Biochemist: A phenylalanine on a helix of TRAP, a bacterial signal transduction protein, meets both the first and second helices of an 85-residue minibinder.

The target is: MYIVTNRIKMKKGFAEKFAPMFTKGGALQEMKGFIKVETWNIQDIEDNDELHVNMWWETLEDFEVWKNSDAFKQAHNRGDSSKDQGESPMLGSEIVVAKVETTTE

The starting binder is: QSAKRLLDFLQRFAQDAQQLFNLLEIAVEMLEEEFKRKGEREARRRFLRDLRDAVKDANFDFESWRRVKKRMLAFLERRIAAAEQ

Predicted structure:
Amino acid sequence: MYIVTNRIKMKKGFAEKFAPMFTKGGALQEMKGFIKVETWNIQDIEDNDELHVNMWWETLEDFEVWKNSDAFKQAHNRGDSSKDQGESPMLGSEIVVAKVETTTE
Amino acid sequence: QSAKRLLDFLQRFAQDAQQLFNLLEIAVEMLEEEFKRKGEREARRRFLRDLRDAVKDANFDFESWRRVKKRMLAFLERRIAAAEQ
Repeated sequence: MYIVTNRIKMKKGFAEKFAPMFTKGGALQEMKGFIKVETWNIQDIEDNDELHVNMWWETLEDFEVWKNSDAFKQAHNRGDSSKDQGESPMLGSEIVVAKVETTTE
Repeated sequence: QSAKRLLDFLQRFAQDAQQLFNLLEIAVEMLEEEFKRKGEREARRRFLRDLRDAVKDANFDFESWRRVKKRMLAFLERRIAAAEQ
């Protein structure tokens, strides 16, 4: 069992408004090997919000099938050529992959 | 440019096409409220128009994403019309 987490930094106040959107029913929840999605509103951050969107998958292969089925996301290769930092509620994101080694009952 | 950065970020971490629309809707509502609170009527209108143009220019290769593009454009046109009143 694996957890794939998107750690999303955003403007203060946005995490609690965005969180429900990631747990609404949708196509993700119908995918083979999908277990659950849960959002964490990270506490004790001074200048911004940070939302962790955690997806549990039976295997990494099942996650990769879903990831690759979204050609929009695969074709979206910005490169880091953006020079204008304009006003945006989104400050950055990071994907982390973990294997669940142990869990309590 | 600011609007394009918002769209680029939402596209990056939306889990599917419907979620992209839902995230866009929330982001627009929150940013519009901020503009209204600051009394920035022209900045609000410019942001909405820039965001609509960014959505128009976005390349959506799959049909589910093209349908969401149409919905996002319809939503933004309604917000632009409301902002011009």

Structural biologist: All structures and binding effects here are computed, and none is an experimental finding. Substitutions are always in the binder, and the partners they touch belong to the target. Each mutant is built on the reference, the best design so far.

Biochemist: Binder F13 sits against target N6, I8, F22 and M90. Q19 touches M21 and F22, hydrogen-bonding to the M21 backbone, and N22 touches M21. Is F13Y+Q19V+N22V predicted to bind more strongly or weakly?

Structural biologist: More weakly, with no reliable pose. A hydroxyl may suit those mostly nonpolar surroundings poorly, and valine cannot make glutamine's hydrogen bond.

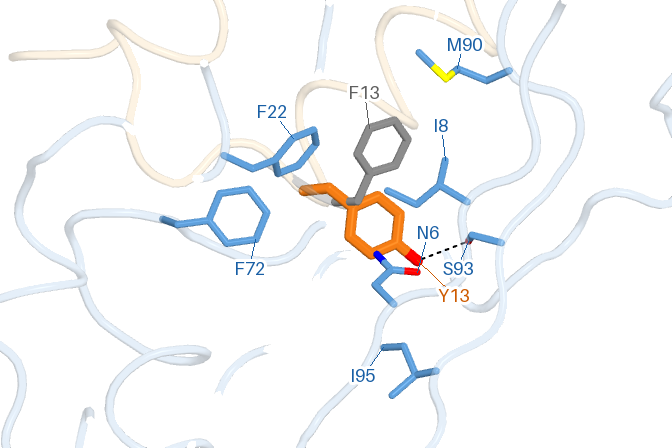
F13Y near target I8, F22 and M90, with the old side chain gray, the new one orange and target residues blue. Here and below, any dashes link polar atoms that lie close in one sampled model; the text goes by what most predictions agree on, which may be fewer bonds.

Biochemist: Binder R5 touches target D84, D8 has no regular partner, and Q15 rests against L28 and W66. Does R5D+D8E+Q15N bind more tightly in the model?

Structural biologist: No, less tightly, and its placement is uncertain. Aspartate could repel D84, and the shorter asparagine may fall short of W66.

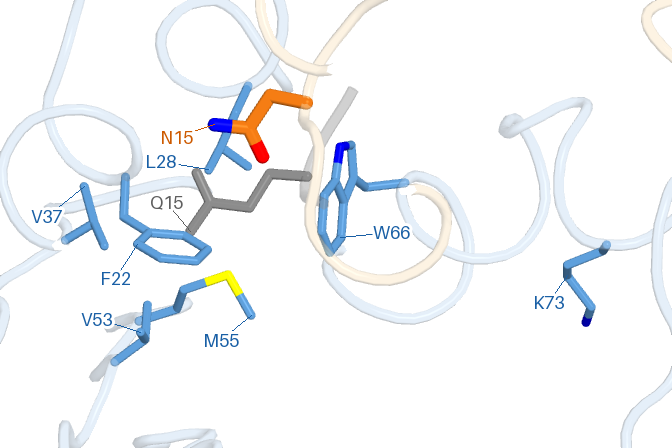
Q15N near target L28 and W66.

Biochemist: Binder S2 hydrogen-bonds to the target's E87 backbone, Q11 touches F72, and R12 lies near the similarly charged R78. True or false: S2G+Q11R+R12E is expected to favor binding.

Structural biologist: False; predicted binding is about unchanged. Binder R11 meets N77, G2 skims G86 through S88, and E12 grazes S93. Relieving repulsion may offset the lost hydrogen bond.

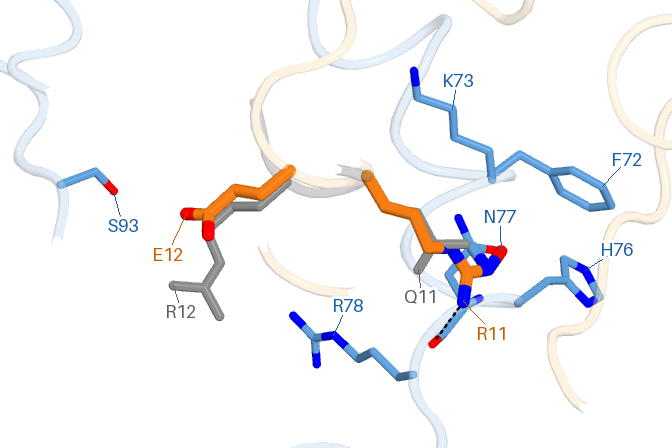
Q11R+R12E near target F72, N77, R78 and S93.

Biochemist: Besides S2 at target E87, the binder has L6 on P89 and I26 against K17, F18 and M21. Tell me whether S2E+L6R+I26V gains or loses predicted affinity.

Structural biologist: It loses a great deal, and no trustworthy pose emerges. Arginine puts charge on a nonpolar contact, and glutamate may repel E87.

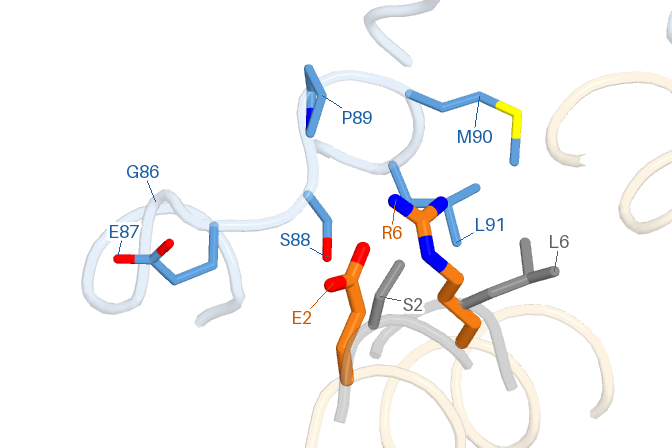
S2E+L6R near target E87 and P89.

Biochemist: Binder Q1 has no lasting partner, N22 touches target M21, and I26 lies as before. Is Q1S+N22D+I26V a stronger or weaker binder in the model?

Structural biologist: Stronger, so it becomes the reference. The pose shifts, S1 makes a backbone hydrogen bond to D84, and D22 keeps M21 while forming a salt bridge with K24. V26 retains isoleucine's partners. The charge pair plausibly helps, though no substitution is isolated.

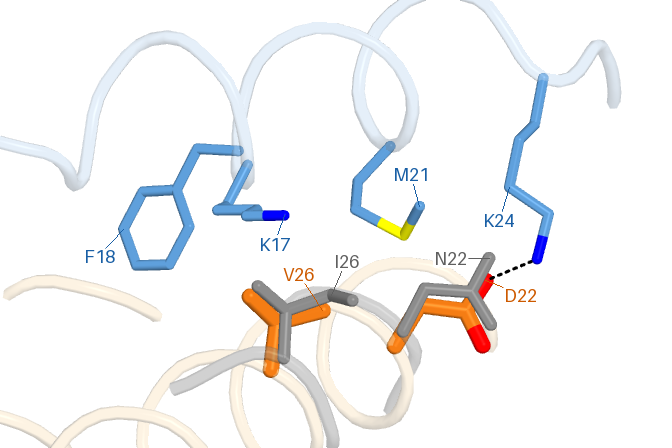
N22D+I26V near target K17, F18, M21 and K24.

Biochemist: Binder F9 now touches target I8 and M90, Q11 brushes Q74 through H76, and W65 has no consistent partner. Is F9Q+Q11M+W65Y predicted to bind more tightly?

Structural biologist: Yes, much more tightly, making it the new reference. Q9 stays against M90 and hydrogen-bonds to its backbone and to S88. M11 settles on H76, Y65 remains free, and binder F13 picks up M90, although S1 loses its bond. Glutamine may satisfy polar loop groups that phenylalanine cannot, but the credit belongs to the set.

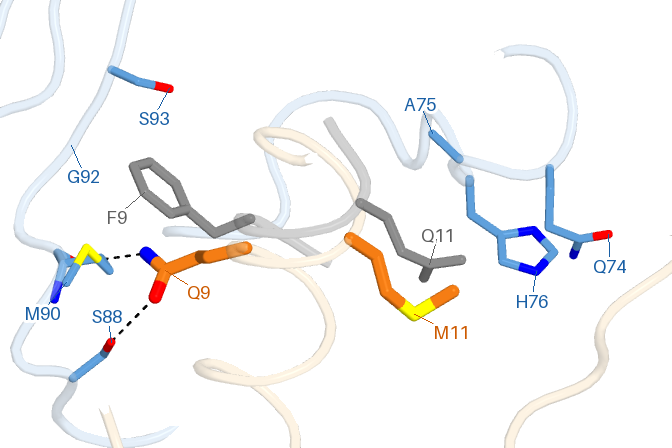
F9Q+Q11M near target H76, S88 and M90.

Biochemist: Binder R5 now hydrogen-bonds to the backbones of target S82 and G86 and touches S88. M30 covers F14 and K17, and F62 meets K73. True or false: R5Y+M30A+F62P should favor binding in the model.

Structural biologist: False; it disfavors binding. Y5 hydrogen-bonds to Q85 and the G92 backbone, A30 keeps its partners, and P62 meets A71 and F72. However, binder Q9 loses its hydrogen bonds and L10 leaves F18, which may outweigh the gains.

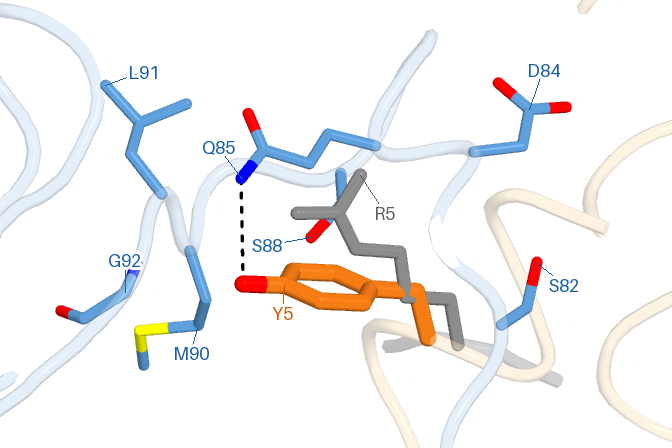
R5Y near target S82, Q85 and G92.

Biochemist: Binder A14 and Y65 lack stable partners, while L31 touches target F14 and P89. Does A14P+L31Y+Y65K gain or lose computed affinity?

Structural biologist: It loses heavily. P14 grazes K73, and K65 reaches F72 and the A71 backbone. Y31 keeps P89 and bonds to the E87 backbone but leaves F14. Binder S2 and R5 lose hydrogen bonds to E87 and G86, so the larger tyrosine may disturb that loop.

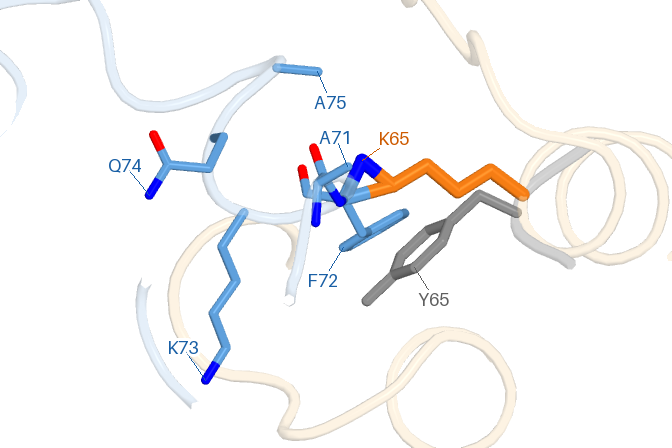
Y65K near target A71 and F72.

Biochemist: Binder Q9 bonds to target S88 and M90, D22 pairs with K24, and M30 covers F14 and K17. Is Q9N+D22L+M30E predicted to be stronger or weaker?

Structural biologist: Far weaker. N9 touches M90 without hydrogen bonding, perhaps being too short. L22 keeps M21 but cannot form a salt bridge, and E30 puts charge beside F14. Binder R5 trades G86 and S88 for a salt bridge with D84.

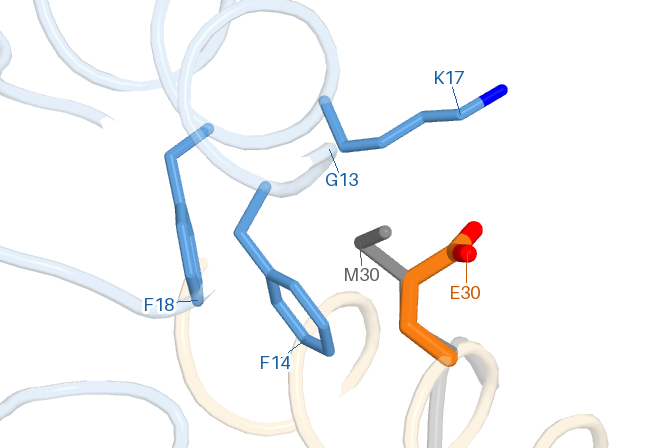
M30E near target F14 and K17.

Biochemist: Binder D8 skims target R78 and S81, Q19 bonds to the M21 backbone, and L23 spans F18, M21 and F22. Does D8A+Q19V+L23V bind more tightly in the model?

Structural biologist: No, far less tightly. A8 touches S81, V19 retains only F22, and V23 loses F18. The valines probably underfill this patch, and their branching suits helices poorly.

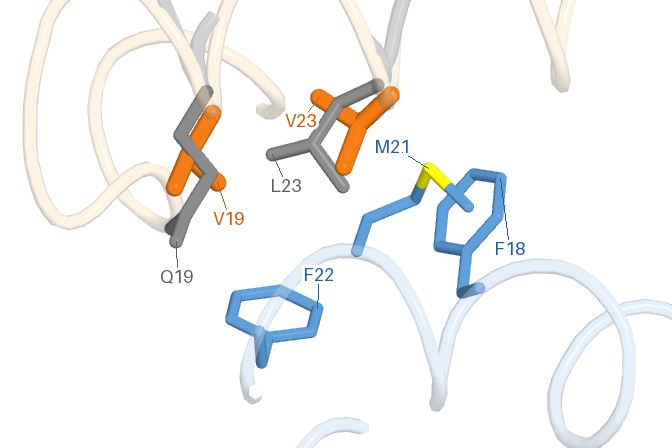
Q19V+L23V near target F18, M21 and F22.

Biochemist: Binder D22 pairs with target K24, L23 spans that same patch, and A27 sits against F18. True or false: D22M+L23I+A27R is expected to favor binding.

Structural biologist: False; it is predicted to disfavor binding sharply, leaving no dependable pose. Methionine cannot pair with lysine, and arginine may not fit where alanine does.

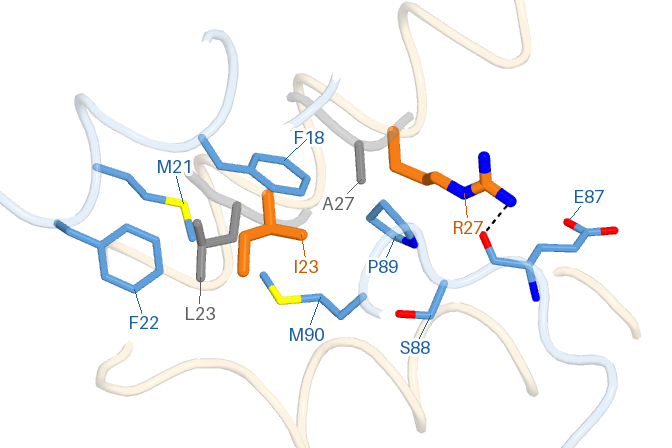
L23I+A27R near target F18, M21 and F22.

Biochemist: Binder K4 is near the positive target R78, Q19 bonds to M21, and F62 touches K73. Tell me whether K4S+Q19Y+F62H gains or loses modelled affinity.

Structural biologist: It loses a lot. S4 and H62 find no regular partners, while Y19 moves to K24 and G25, bonding to the G25 backbone. The pose shifts, pulling binder V26 off M21 and R5 off G86 and S88. Like valine, tyrosine seems unable to reproduce glutamine's hold on M21.

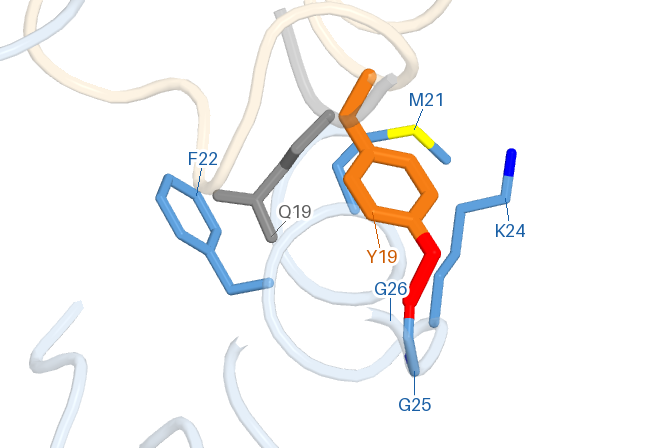
Q19Y near target M21, K24 and G25.

Biochemist: Binder S2 touches target G86 and bonds to the E87 backbone, D8 skims R78 and S81, and F60 has no steady partner. Is S2E+D8S+F60D computed to be stronger or weaker?

Structural biologist: Weaker. E2 only brushes E87 and S88, and neither S8 nor D60 engages the target. Losing serine's bond could contribute, but the earlier mutant containing S2G held level, so repulsion or changes within the binder may matter too.

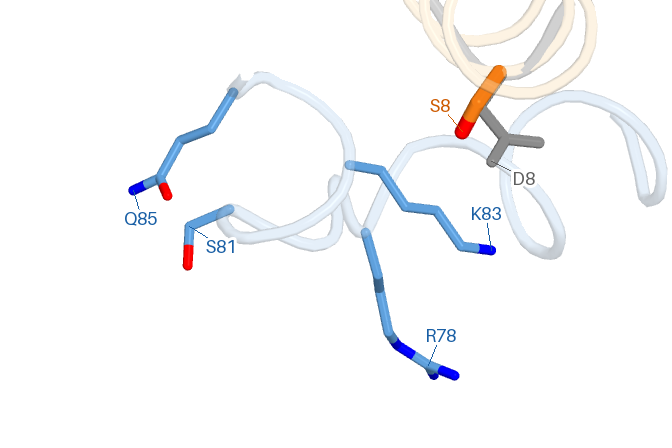
D8S near target R78 and S81.

Biochemist: Binder R5 holds target S82, G86 and S88, M30 covers F14 and K17, and Y65 is free. Is R5S+M30H+Y65S expected to bind more tightly?

Structural biologist: No, much less tightly. S5 and S65 make no lasting contact, though H30 keeps methionine's partners. Binder L10 leaves F18, and E34 loses its salt bridge with target K11. Serine probably lacks the reach to anchor the loop.

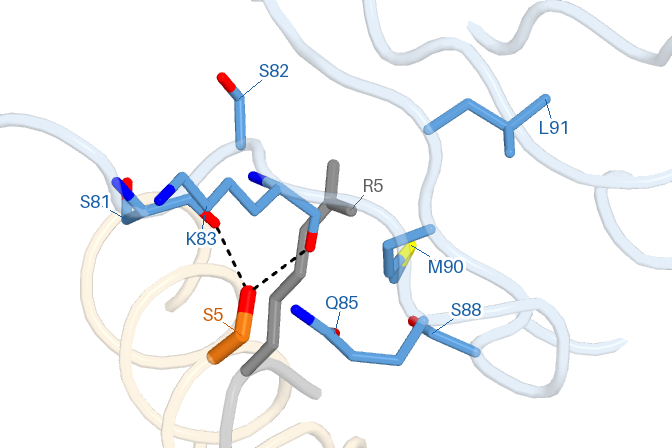
R5S near target S82 and S88.

Biochemist: Binder K4 lies near target R78, L6 rests on P89, and E34 pairs with K11. True or false: K4R+L6R+E34Q should favor binding in the model.

Structural biologist: False; it strongly disfavors binding, and the pose is unresolved. Glutamine removes the salt bridge's negative partner. The earlier mutant with L6R also lacked a clear pose, which casts suspicion on arginine there without isolating it.

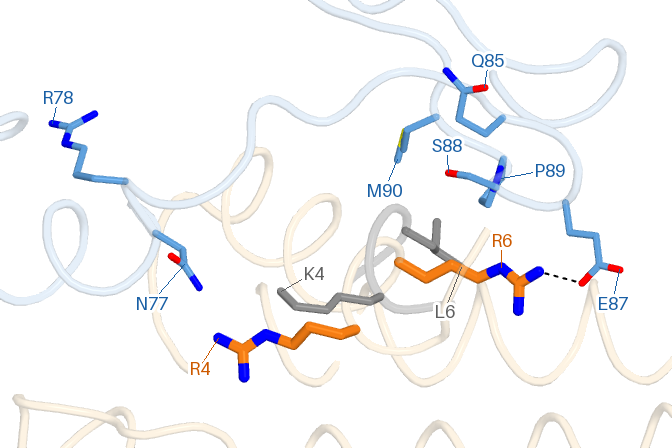
K4R+L6R near target R78 and P89.

Biochemist: Binder S2 bonds to target E87, D8 skims R78 and S81, and D16 grazes G26 and A27. Does S2K+D8Q+D16S gain or lose predicted affinity?

Structural biologist: It loses substantially. K2 forms a salt bridge with E87, while Q8 and S16 lack partners. Binder R5 releases G86 and S88, and Q19 loses its packing against M21. An exposed charge pair may not repay those losses.

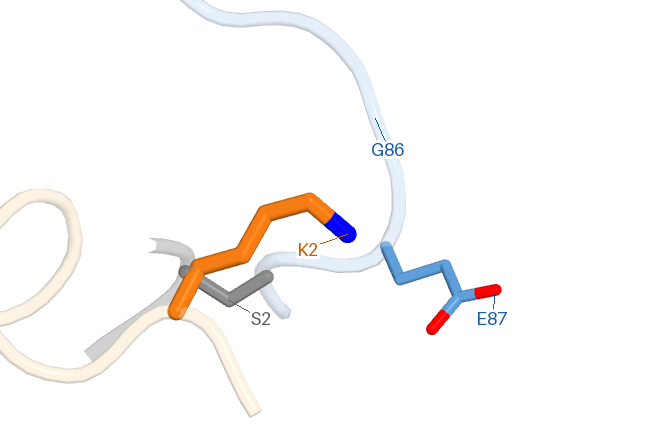
S2K near target G86 and E87.

Biochemist: Which design is best overall?

Structural biologist: The one carrying Q1S+F9Q+Q11M+N22D+I26V+W65Y, with a confidently modelled interface and far better predicted binding than the start.

Its sequence is: SSAKRLLDQLMRFAQDAQQLFDLLEVAVEMLEEEFKRKGEREARRRFLRDLRDAVKDANFDFESYRRVKKRMLAFLERRIAAAEQ

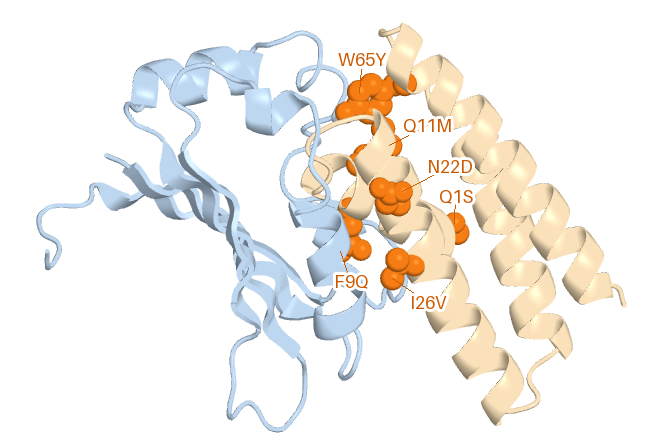
The final complex, with the target pale blue, the binder pale orange and side chains differing from the start as orange spheres.

Biochemist: What does this target want from a binder?

Structural biologist: The predictions favor nonpolar cover for target F14, F18, M21 and F22, supplied by binder L10, F13, L23, V26, a small A27, M30 and L31. Binder L6 belongs on P89, with M11 on H76. Around these, they favor polar side chains long enough to reach the target's backbone: R5 at S82 and G86, Q9 at M90, and Q19 at M21. Acidic binder residues at 22 and 34 complement target K24 and K11.

They argue against arginine at binder position 6 or 27, branched replacements for L23, shortening R5 or Q9, replacing Q19, and buying a new contact at the expense of established ones. Since every mutant combines substitutions, each single-position preference remains an inference.